A tyrosine on one helix of the DUF4406 domain-containing protein from Eubacteriales lies beneath all three CDRs of the starting binder, a 119-residue nanobody. Structures and outcomes here are computed rather than measured, with each edit's effect inferred from how favorable the modelled interface looks.

Target: MKLVYICSRYRADATHTVEEAVDSALYACSVAISKGYAPIAPHLYLPRCLDDNEPAERAAGTAAGLAFLAVCDEVWQWGKTITEGMAAELARAKELGIPIKVYNTLGIPYEQWNSVKLANDPAYIAECRKAGREL

Starting nanobody: EVQLVESGGGLVQPGGSLRLSCAASGFTFSSYYMSWVRQAPGKGLEWVSYIHKRGRWKNYADSVKGRFTISRDNSKNTLYLQMNSLRAEDTASYYCARIDHKDPPEMVWGQGTLVTVSS

The predicted pose of the binder on its target:
């Protein structure tokens, strides 16, 4: 079973809450499960046992998250906006040669979003029949 | 056969409200996250909202936060979108969607329901 690190925002800002970030990460985990991955999302639990306002505890949480990332087969960047915490995770993934895949909020890769297939579109159905794909 | 049928669209003035419905059949509705997506005339597809299979959590695009509310009634196999404080930029065809995270990913949606926000 492949391990996937969920790289997504956590901290609130002017337009995003912690609850929204948690809900988005939980959805990303559910998508990973549906695709046969074991998801790892330390920001779902580490902030609940560490004081993010204490620099040493924030640093320990970051280090623990990166340790989890280092054993994953893939990193999924969830959303196009990269926060400071996400940037550190993505940089570490690149350093280690771990593949990064970028998903939108609905769990569709950004490069496929504008071409996502409508299952009941007659043109798509015809395409599948020409290719011999089951609908 | 999986079917999704959207309804409740129409012409509304800015600041007005509409409630969209989506009737689902042909699958176990309560086992799936459900989404609303929209497409404005001449524009690409835009994600609007999604809801957990049992309604435990919800999420919204920034453009609709605070104005739109997604909900579901699993006993009636129905998804809803309450749209308040409508703006001209909300003009679009609205689709109730189930995302199949296949490779490549697919959507199942219906014919859509048109919402026009105009004076």
């Amino acid at each position: 079973m492949k391990l996937v690190y969920i790289c997504s925002r956590y901290r609130a800002d002017a337009t995003h809450t912690v609850e929204e970030a948690v809900d988005s990460a939980l959805y990303a985990c559910s998508v990973a499960i549906s695709k046969g991955y074991a998801p790892i999302a330390p920001h779902l639990y580490l902030p609940r046992c560490l004081d993010d306002n204490e620099p040493a505890e924030r640093a320990a949480g970051t280090a623990a998250g990166l340790a989890f990332l280092a054993v994953c087969d893939e990193v999924w960047q969830w959303g196009k906006t990269i926060t400071e915490g996400m940037a550190a995770e993505l940089a570490r993934a690149k350093e280690l040669g771990i593949p990064i895949k970028v998903y939108n909020t609905l769990g569709i890769p950004y490069e496929q979003w504008n071409s996502v297939k409508l299952a009941n579109d007659p043109a798509y159905i015809a395409e599948c029949r020409k290719a011999g794909r089951e609908l | 056969e999986v079917q999704l049928v959207e309804s409740g669209g129409g012409l509304v003035q800015p600041g007005g409200s509409l409630r969209l419905s989506c009737a689902a059949s042909g699958f176990t509705f309560s086992s799936y996250y459900m989404s609303w997506v929209r497409q404005a005339p001449g524009k690409g597809l835009e994600w609007v909202s999604y809801i957990h299979k049992r309604g435990r959590w919800k999420n919204y695009a920034d453009s609709v936060k605070g104005r739109f509310t997604i909900s579901r009634d699993n006993s009636k196999n129905t998804l809803y979108l309450q749209m308040n404080s409508l703006r001209a930029e909300d003009t679009a065809s609205y689709y109730c969607a189930r995302i199949d995270h296949k490779d490549p990913p697919e959507m199942v949606w219906g014919q859509g329901t048109l919402v026009t926000v105009s004076s």

Numbering is sequential along each chain and follows no antibody scheme. That tyrosine is target Tyr27, and the binder's Tyr33, Tyr50 and His101 rest against it. Binder Trp47 covers target Thr105, Leu106 and Trp113, while the end of CDR3 pairs its backbone with target Lys117 and Ala119. Each trial edits the reference, meaning the best design so far, initially the starting nanobody.

Trial 1 is Y50S, in CDR2, and predicted affinity falls far below the reference. Tyr50 packs against target Tyr27 and Leu106, whereas the serine variant has no reliable pose. A small polar side chain may suit this hydrophobic spot poorly.

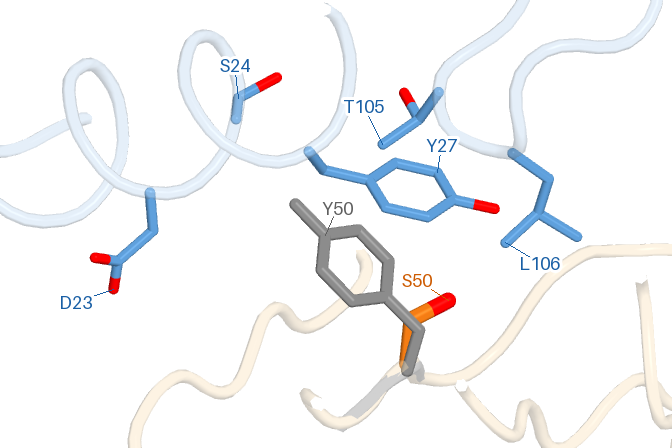
Y50S laid onto the earlier pose near target Tyr27 and Leu106, with the old side chain gray, the new one orange and target residues blue. Here and below, any dashes link polar atoms that lie close in one sampled model; some don't hold up in repeat predictions, and the text doesn't count them.

Trial 2, Y33F in CDR1, ranks about level with the reference for predicted binding. Phenylalanine keeps the contact with target Tyr27 and adds Ser30, while binder Leu45 loses its backbone hydrogen bond to target Trp113. The tyrosine hydroxyl appears dispensable, but the reference stays.

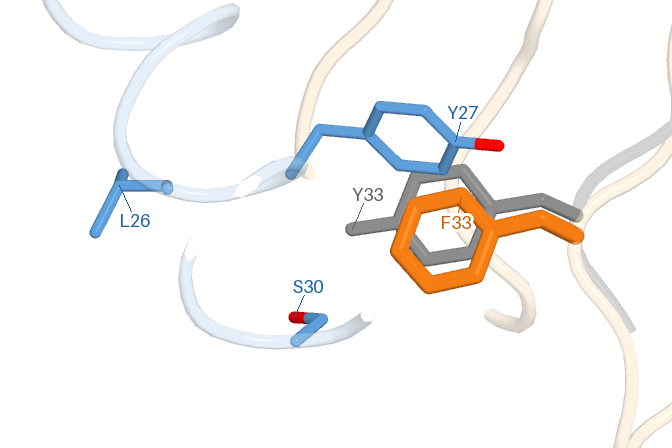
Y33F with target Leu26, Tyr27 and Ser30.

Trial 3, P105D in CDR3, is predicted to disfavor binding strongly. Proline sits against target Ile108 and Gln112; with aspartate, the binder cannot be placed with confidence. The edit probably both loosens the loop and puts a charge against a nonpolar side chain.

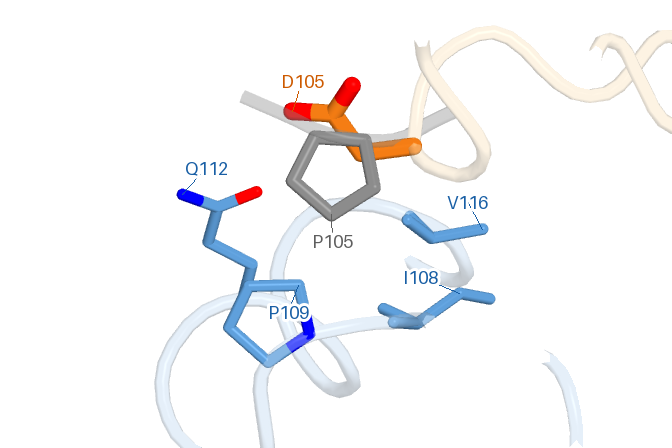
P105D with target Ile108, Gln112 and Val116.

Trial 4 pairs N59D in CDR2 with H101F in CDR3, and computed affinity declines. Position 59 only grazes the target either way. Phe101 retains target Val31 and Gly107 but loses histidine's packing on Tyr27 and its hydrogen bonds with Lys35 and Leu106. Binder Tyr33 gains a hydrogen bond to target Ser30, and binder Lys65 stops packing on target Glu20. Neither edit can be blamed alone.

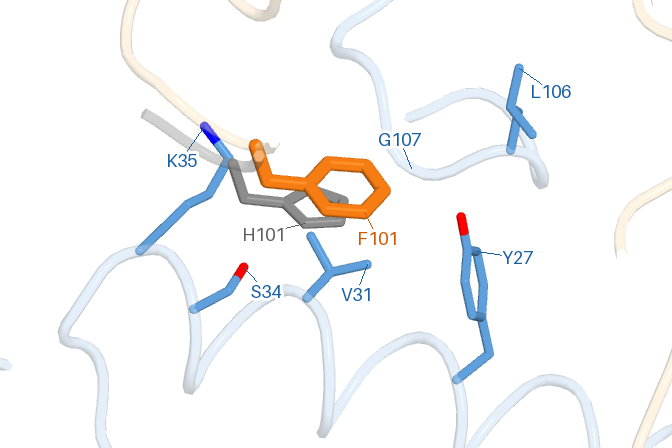
H101F with target Tyr27, Val31, Lys35 and Gly107.

Trial 5, P104I in CDR3, ranks below the reference for predicted binding. Both side chains merely brush target Gln112, but the pose shifts: binder Ile99 leaves target Ile108, and binder Met107 leaves target Val116. This proline may matter mainly for the shape of the loop.

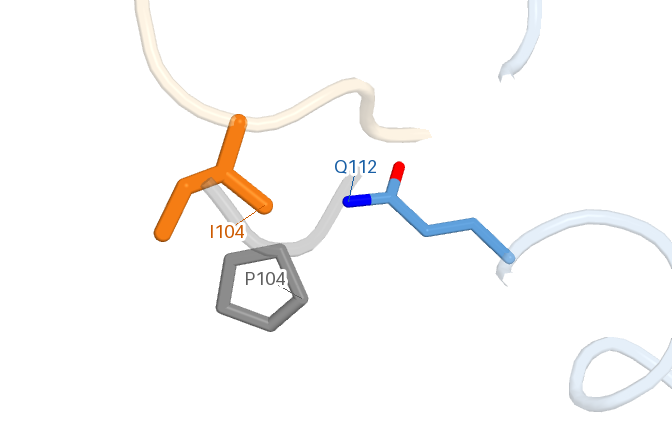
P104I near target Gln112, with the old binder laid onto the new pose.

Trial 6, Y33R, is expected to weaken binding greatly. Tyr33 lies against target Tyr27, and arginine leaves no dependable pose. Its long, positively charged side chain may be hard to accommodate against this helix.

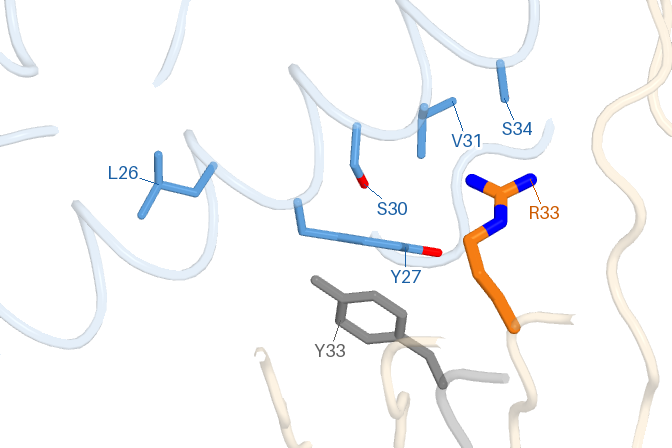
Y33R with target Tyr27, Ser30 and Val31.

Trial 7 combines Y33H/Y50A/H101F, and modelled affinity improves, making this the new reference. His33 keeps target Tyr27 and adds a hydrogen bond to Ser30. Ala50 still touches target Tyr27 and Leu106, so a ring is unnecessary in this combination. Phe101 trades histidine's hydrogen bonds and Tyr27 contact for packing on target Val31, Lys35 and Gly107.

Elsewhere, binder Trp57 reaches target Tyr27 and binder Asn59 hydrogen-bonds to target Ser24, while binder Lys65 loses its bonds to target Thr15 and Glu20. A small nonpolar residue at 50 may let CDR2 settle closer, though the credit belongs to the three edits together.

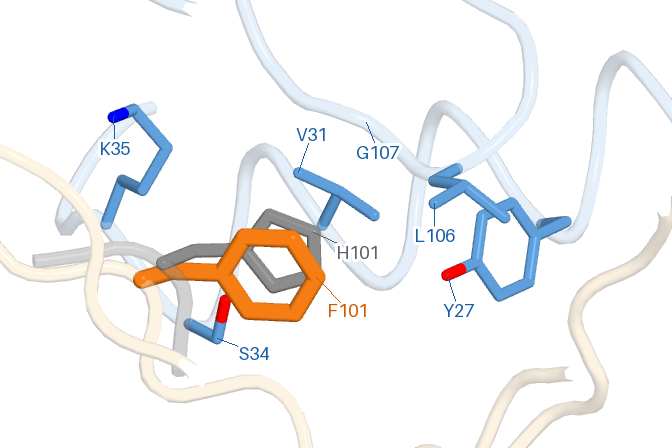
H101F with target Val31, Ser34, Lys35 and Gly107.

Trial 8, N59D alone, ranks far below the new reference for predicted binding. Asn59 now hydrogen-bonds to target Ser24 and the Thr105 backbone and packs on Tyr27. The aspartate variant yields no trustworthy pose. Replacing the amide removes a hydrogen-bond donor and adds a charge, which this particular arrangement seems not to tolerate.

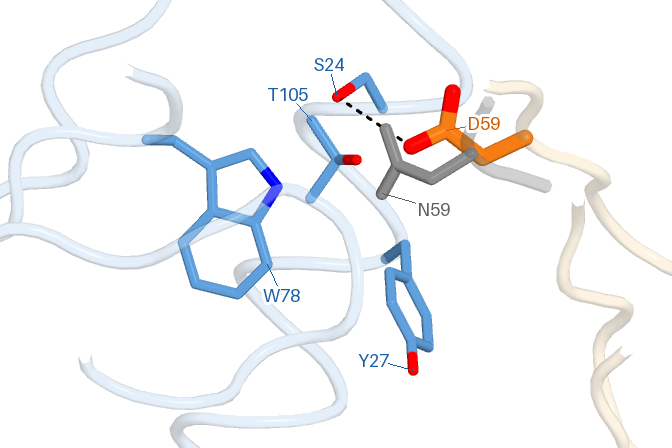
N59D with target Ser24, Tyr27, Trp78 and Thr105.

Trial 9, W57G in CDR2, is predicted to favor binding and becomes the reference. Tryptophan packs against target Asp23, Leu26 and Tyr27, which glycine scarcely reaches. In exchange, the backbone of binder Lys58 hydrogen-bonds with those of target Asp23 and Ser24, and binder Asp62 bonds to target Thr81. The bulky ring probably holds CDR2 away from the helix despite its own contacts.

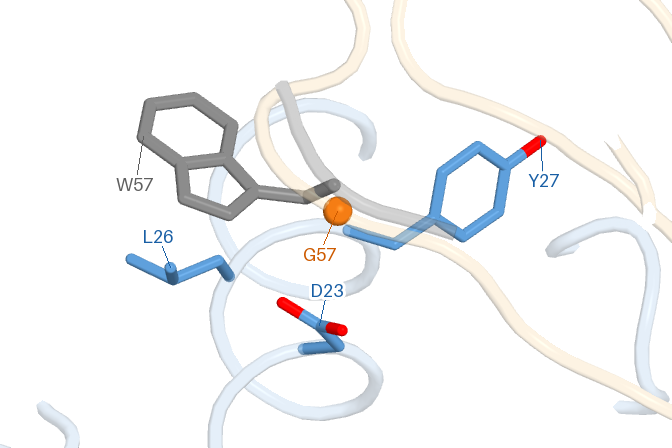
W57G with target Asp23, Leu26 and Tyr27.

Trial 10 makes Y32S/R54N/N59D, across CDR1 and CDR2, and computed affinity drops sharply. The binder adopts a different pose. Position 32 has no stable contact before or after, while Asn54 gains a hydrogen bond to target Tyr27 that arginine lacks. Asp59 bonds to target Thr105 and packs on Leu106, losing asparagine's bond to Ser24. New contacts evidently need not mean a better fit.

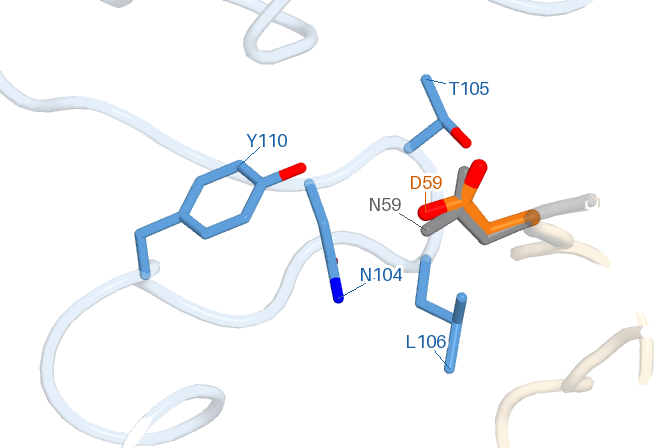
N59D near target Thr105 and Leu106, with the old binder laid onto the new pose.

Trial 11, Y32S/N59D, also ranks far below the reference for predicted binding, this time without a credible pose. The loss therefore does not require R54N. It could come from disturbing Asn59's bonds to target Ser24 and Thr105, or from an indirect effect of replacing binder Tyr32.

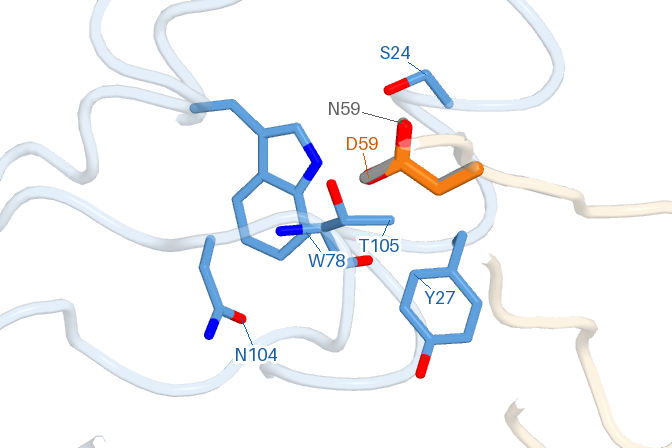
N59D laid onto the earlier pose near target Ser24, Trp78 and Thr105.

Trial 12, N59D/K102T, is expected to strengthen binding, and both edits pass into the reference. Asp59 keeps the hydrogen bond to target Ser24 and the packing on Thr105, and swaps the Thr105 backbone bond for one to Trp78. Binder Tyr60 now bonds to target Thr105 through its backbone, and binder Lys58 packs on target Asp23. Binder Phe101 and Glu106 lose packing on target Lys35 and Tyr124, respectively.

Position 102, in CDR3, has no lasting contact as lysine or threonine, so contacts do not explain why aspartate fares well here after its earlier losses. Its value seems to depend on the rest of the binder.

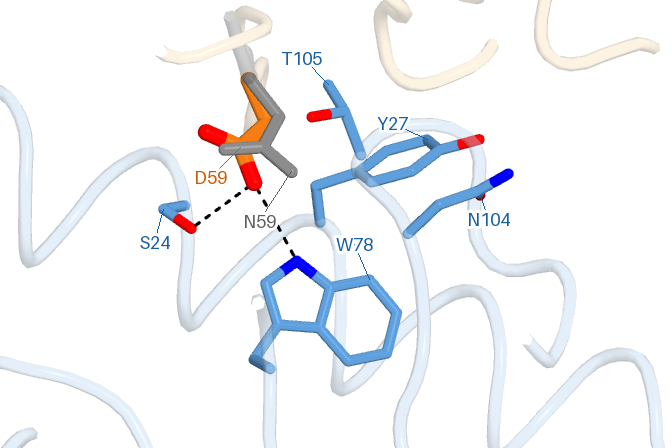
N59D with target Ser24, Trp78, Asn104 and Thr105.

Trial 13 makes D59M/D103S/P104D, and modelled affinity falls steeply, with no reliable pose. Methionine cannot reproduce Asp59's hydrogen bonds to target Ser24 and Trp78. In CDR3, the edits replace Asp103, which bonds to target Gln112, and Pro104, which skims target Ser115 and Lys117. Any of these could contribute.

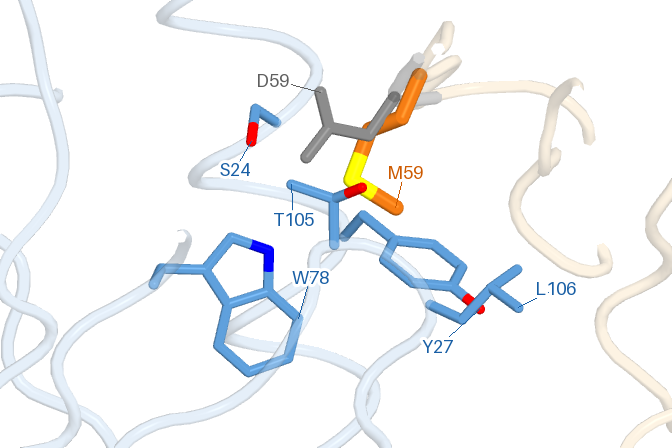
D59M with target Ser24, Trp78 and Thr105.

Trial 14, H33D, ranks about equal to the reference for predicted binding. Aspartate still contacts target Tyr27 but lacks histidine's hydrogen bond to Ser30, suggesting that neither that bond nor a ring is essential here. His33 stays.

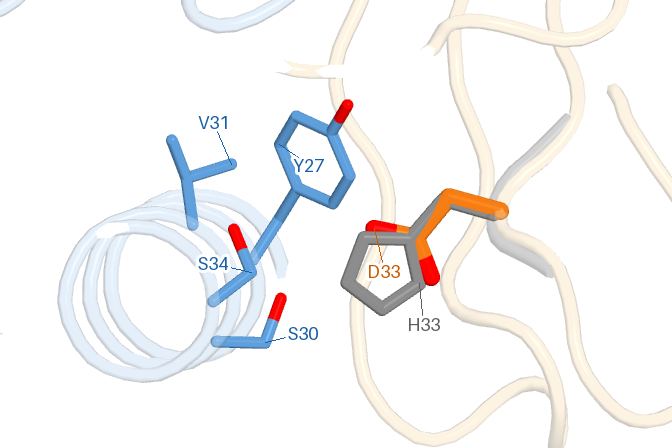
H33D with target Tyr27 and Ser30.

Trial 15, I51Y in CDR2, has an essentially neutral predicted effect on binding. Both residues make only glancing contact with target Tyr27, and binder Ala61 loses a backbone hydrogen bond to target Thr105. The larger side chain finds no new partner, and Ile51 is retained.

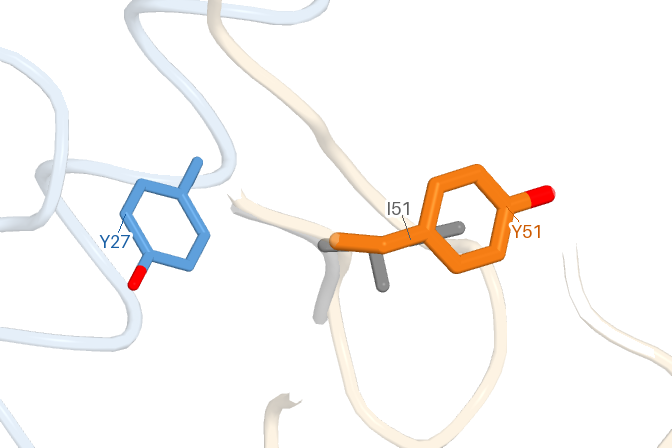
I51Y beside target Tyr27.

Trial 16 rewrites CDR3 with D103G/P104L/P105F, and computed affinity ends up far below the reference. No convincing pose remains. In the reference, Asp103 bonds to target Gln112, and Pro105 packs on target Ile108, Gln112 and Val116 while pairing its backbone with Lys117. Removing both prolines and adding glycine probably unsettles the loop, though the edits cannot be separated.

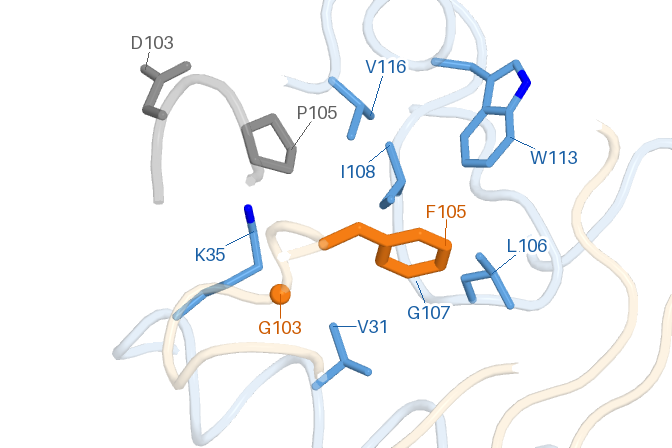
P105F and D103G laid onto the earlier pose near target Ile108, Trp113 and Val116.

The best design overall is that of trial 12, carrying Y33H/Y50A/W57G/N59D/H101F/K102T. Its modelled interface is confident, and its predicted binding is far better than the start's.

Final nanobody: EVQLVESGGGLVQPGGSLRLSCAASGFTFSSYHMSWVRQAPGKGLEWVSAIHKRGRGKDYADSVKGRFTISRDNSKNTLYLQMNSLRAEDTASYYCARIDFTDPPEMVWGQGTLVTVSS

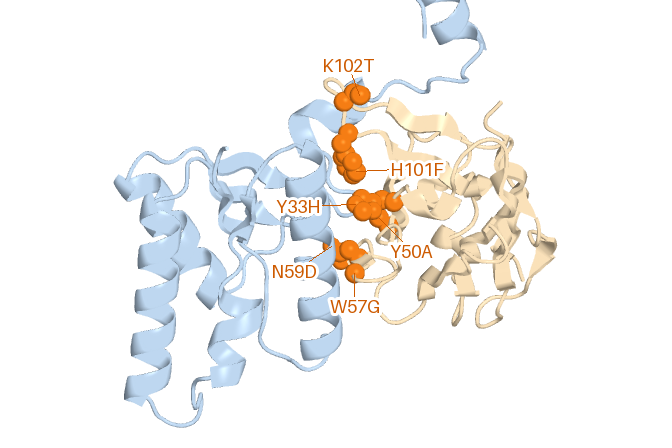
The final complex, with the target pale blue, the binder pale orange and side chains that differ from the start as orange spheres.

The predictions favor a binder whose CDR2 lies close to the target helix bearing Asp23, Ser24 and Tyr27. That means glycine rather than tryptophan at binder position 57 and, alongside His33 and Phe101, alanine at 50. Position 59 suits a short hydrogen-bonding side chain facing target Ser24 and Thr105: asparagine, or aspartate, which comes out ahead only together with K102T. Position 33 tolerates aromatic residues or aspartate, depending on the background.

The modelled interface also rests on hydrophobic cover. Binder Leu45, Trp47, Ile99 and Met107, all unedited, enclose target Leu106 and Trp113, while Phe101 sits on target Val31 and Gly107. CDR3 is best left with Pro104 and Pro105, ahead of the backbone that bonds to target Lys117, Ala119 and Asn120. The predictions argue against replacing either proline, against arginine at 33 or a lone serine substitution at 50, and against assuming that aspartate at 59 transfers between designs.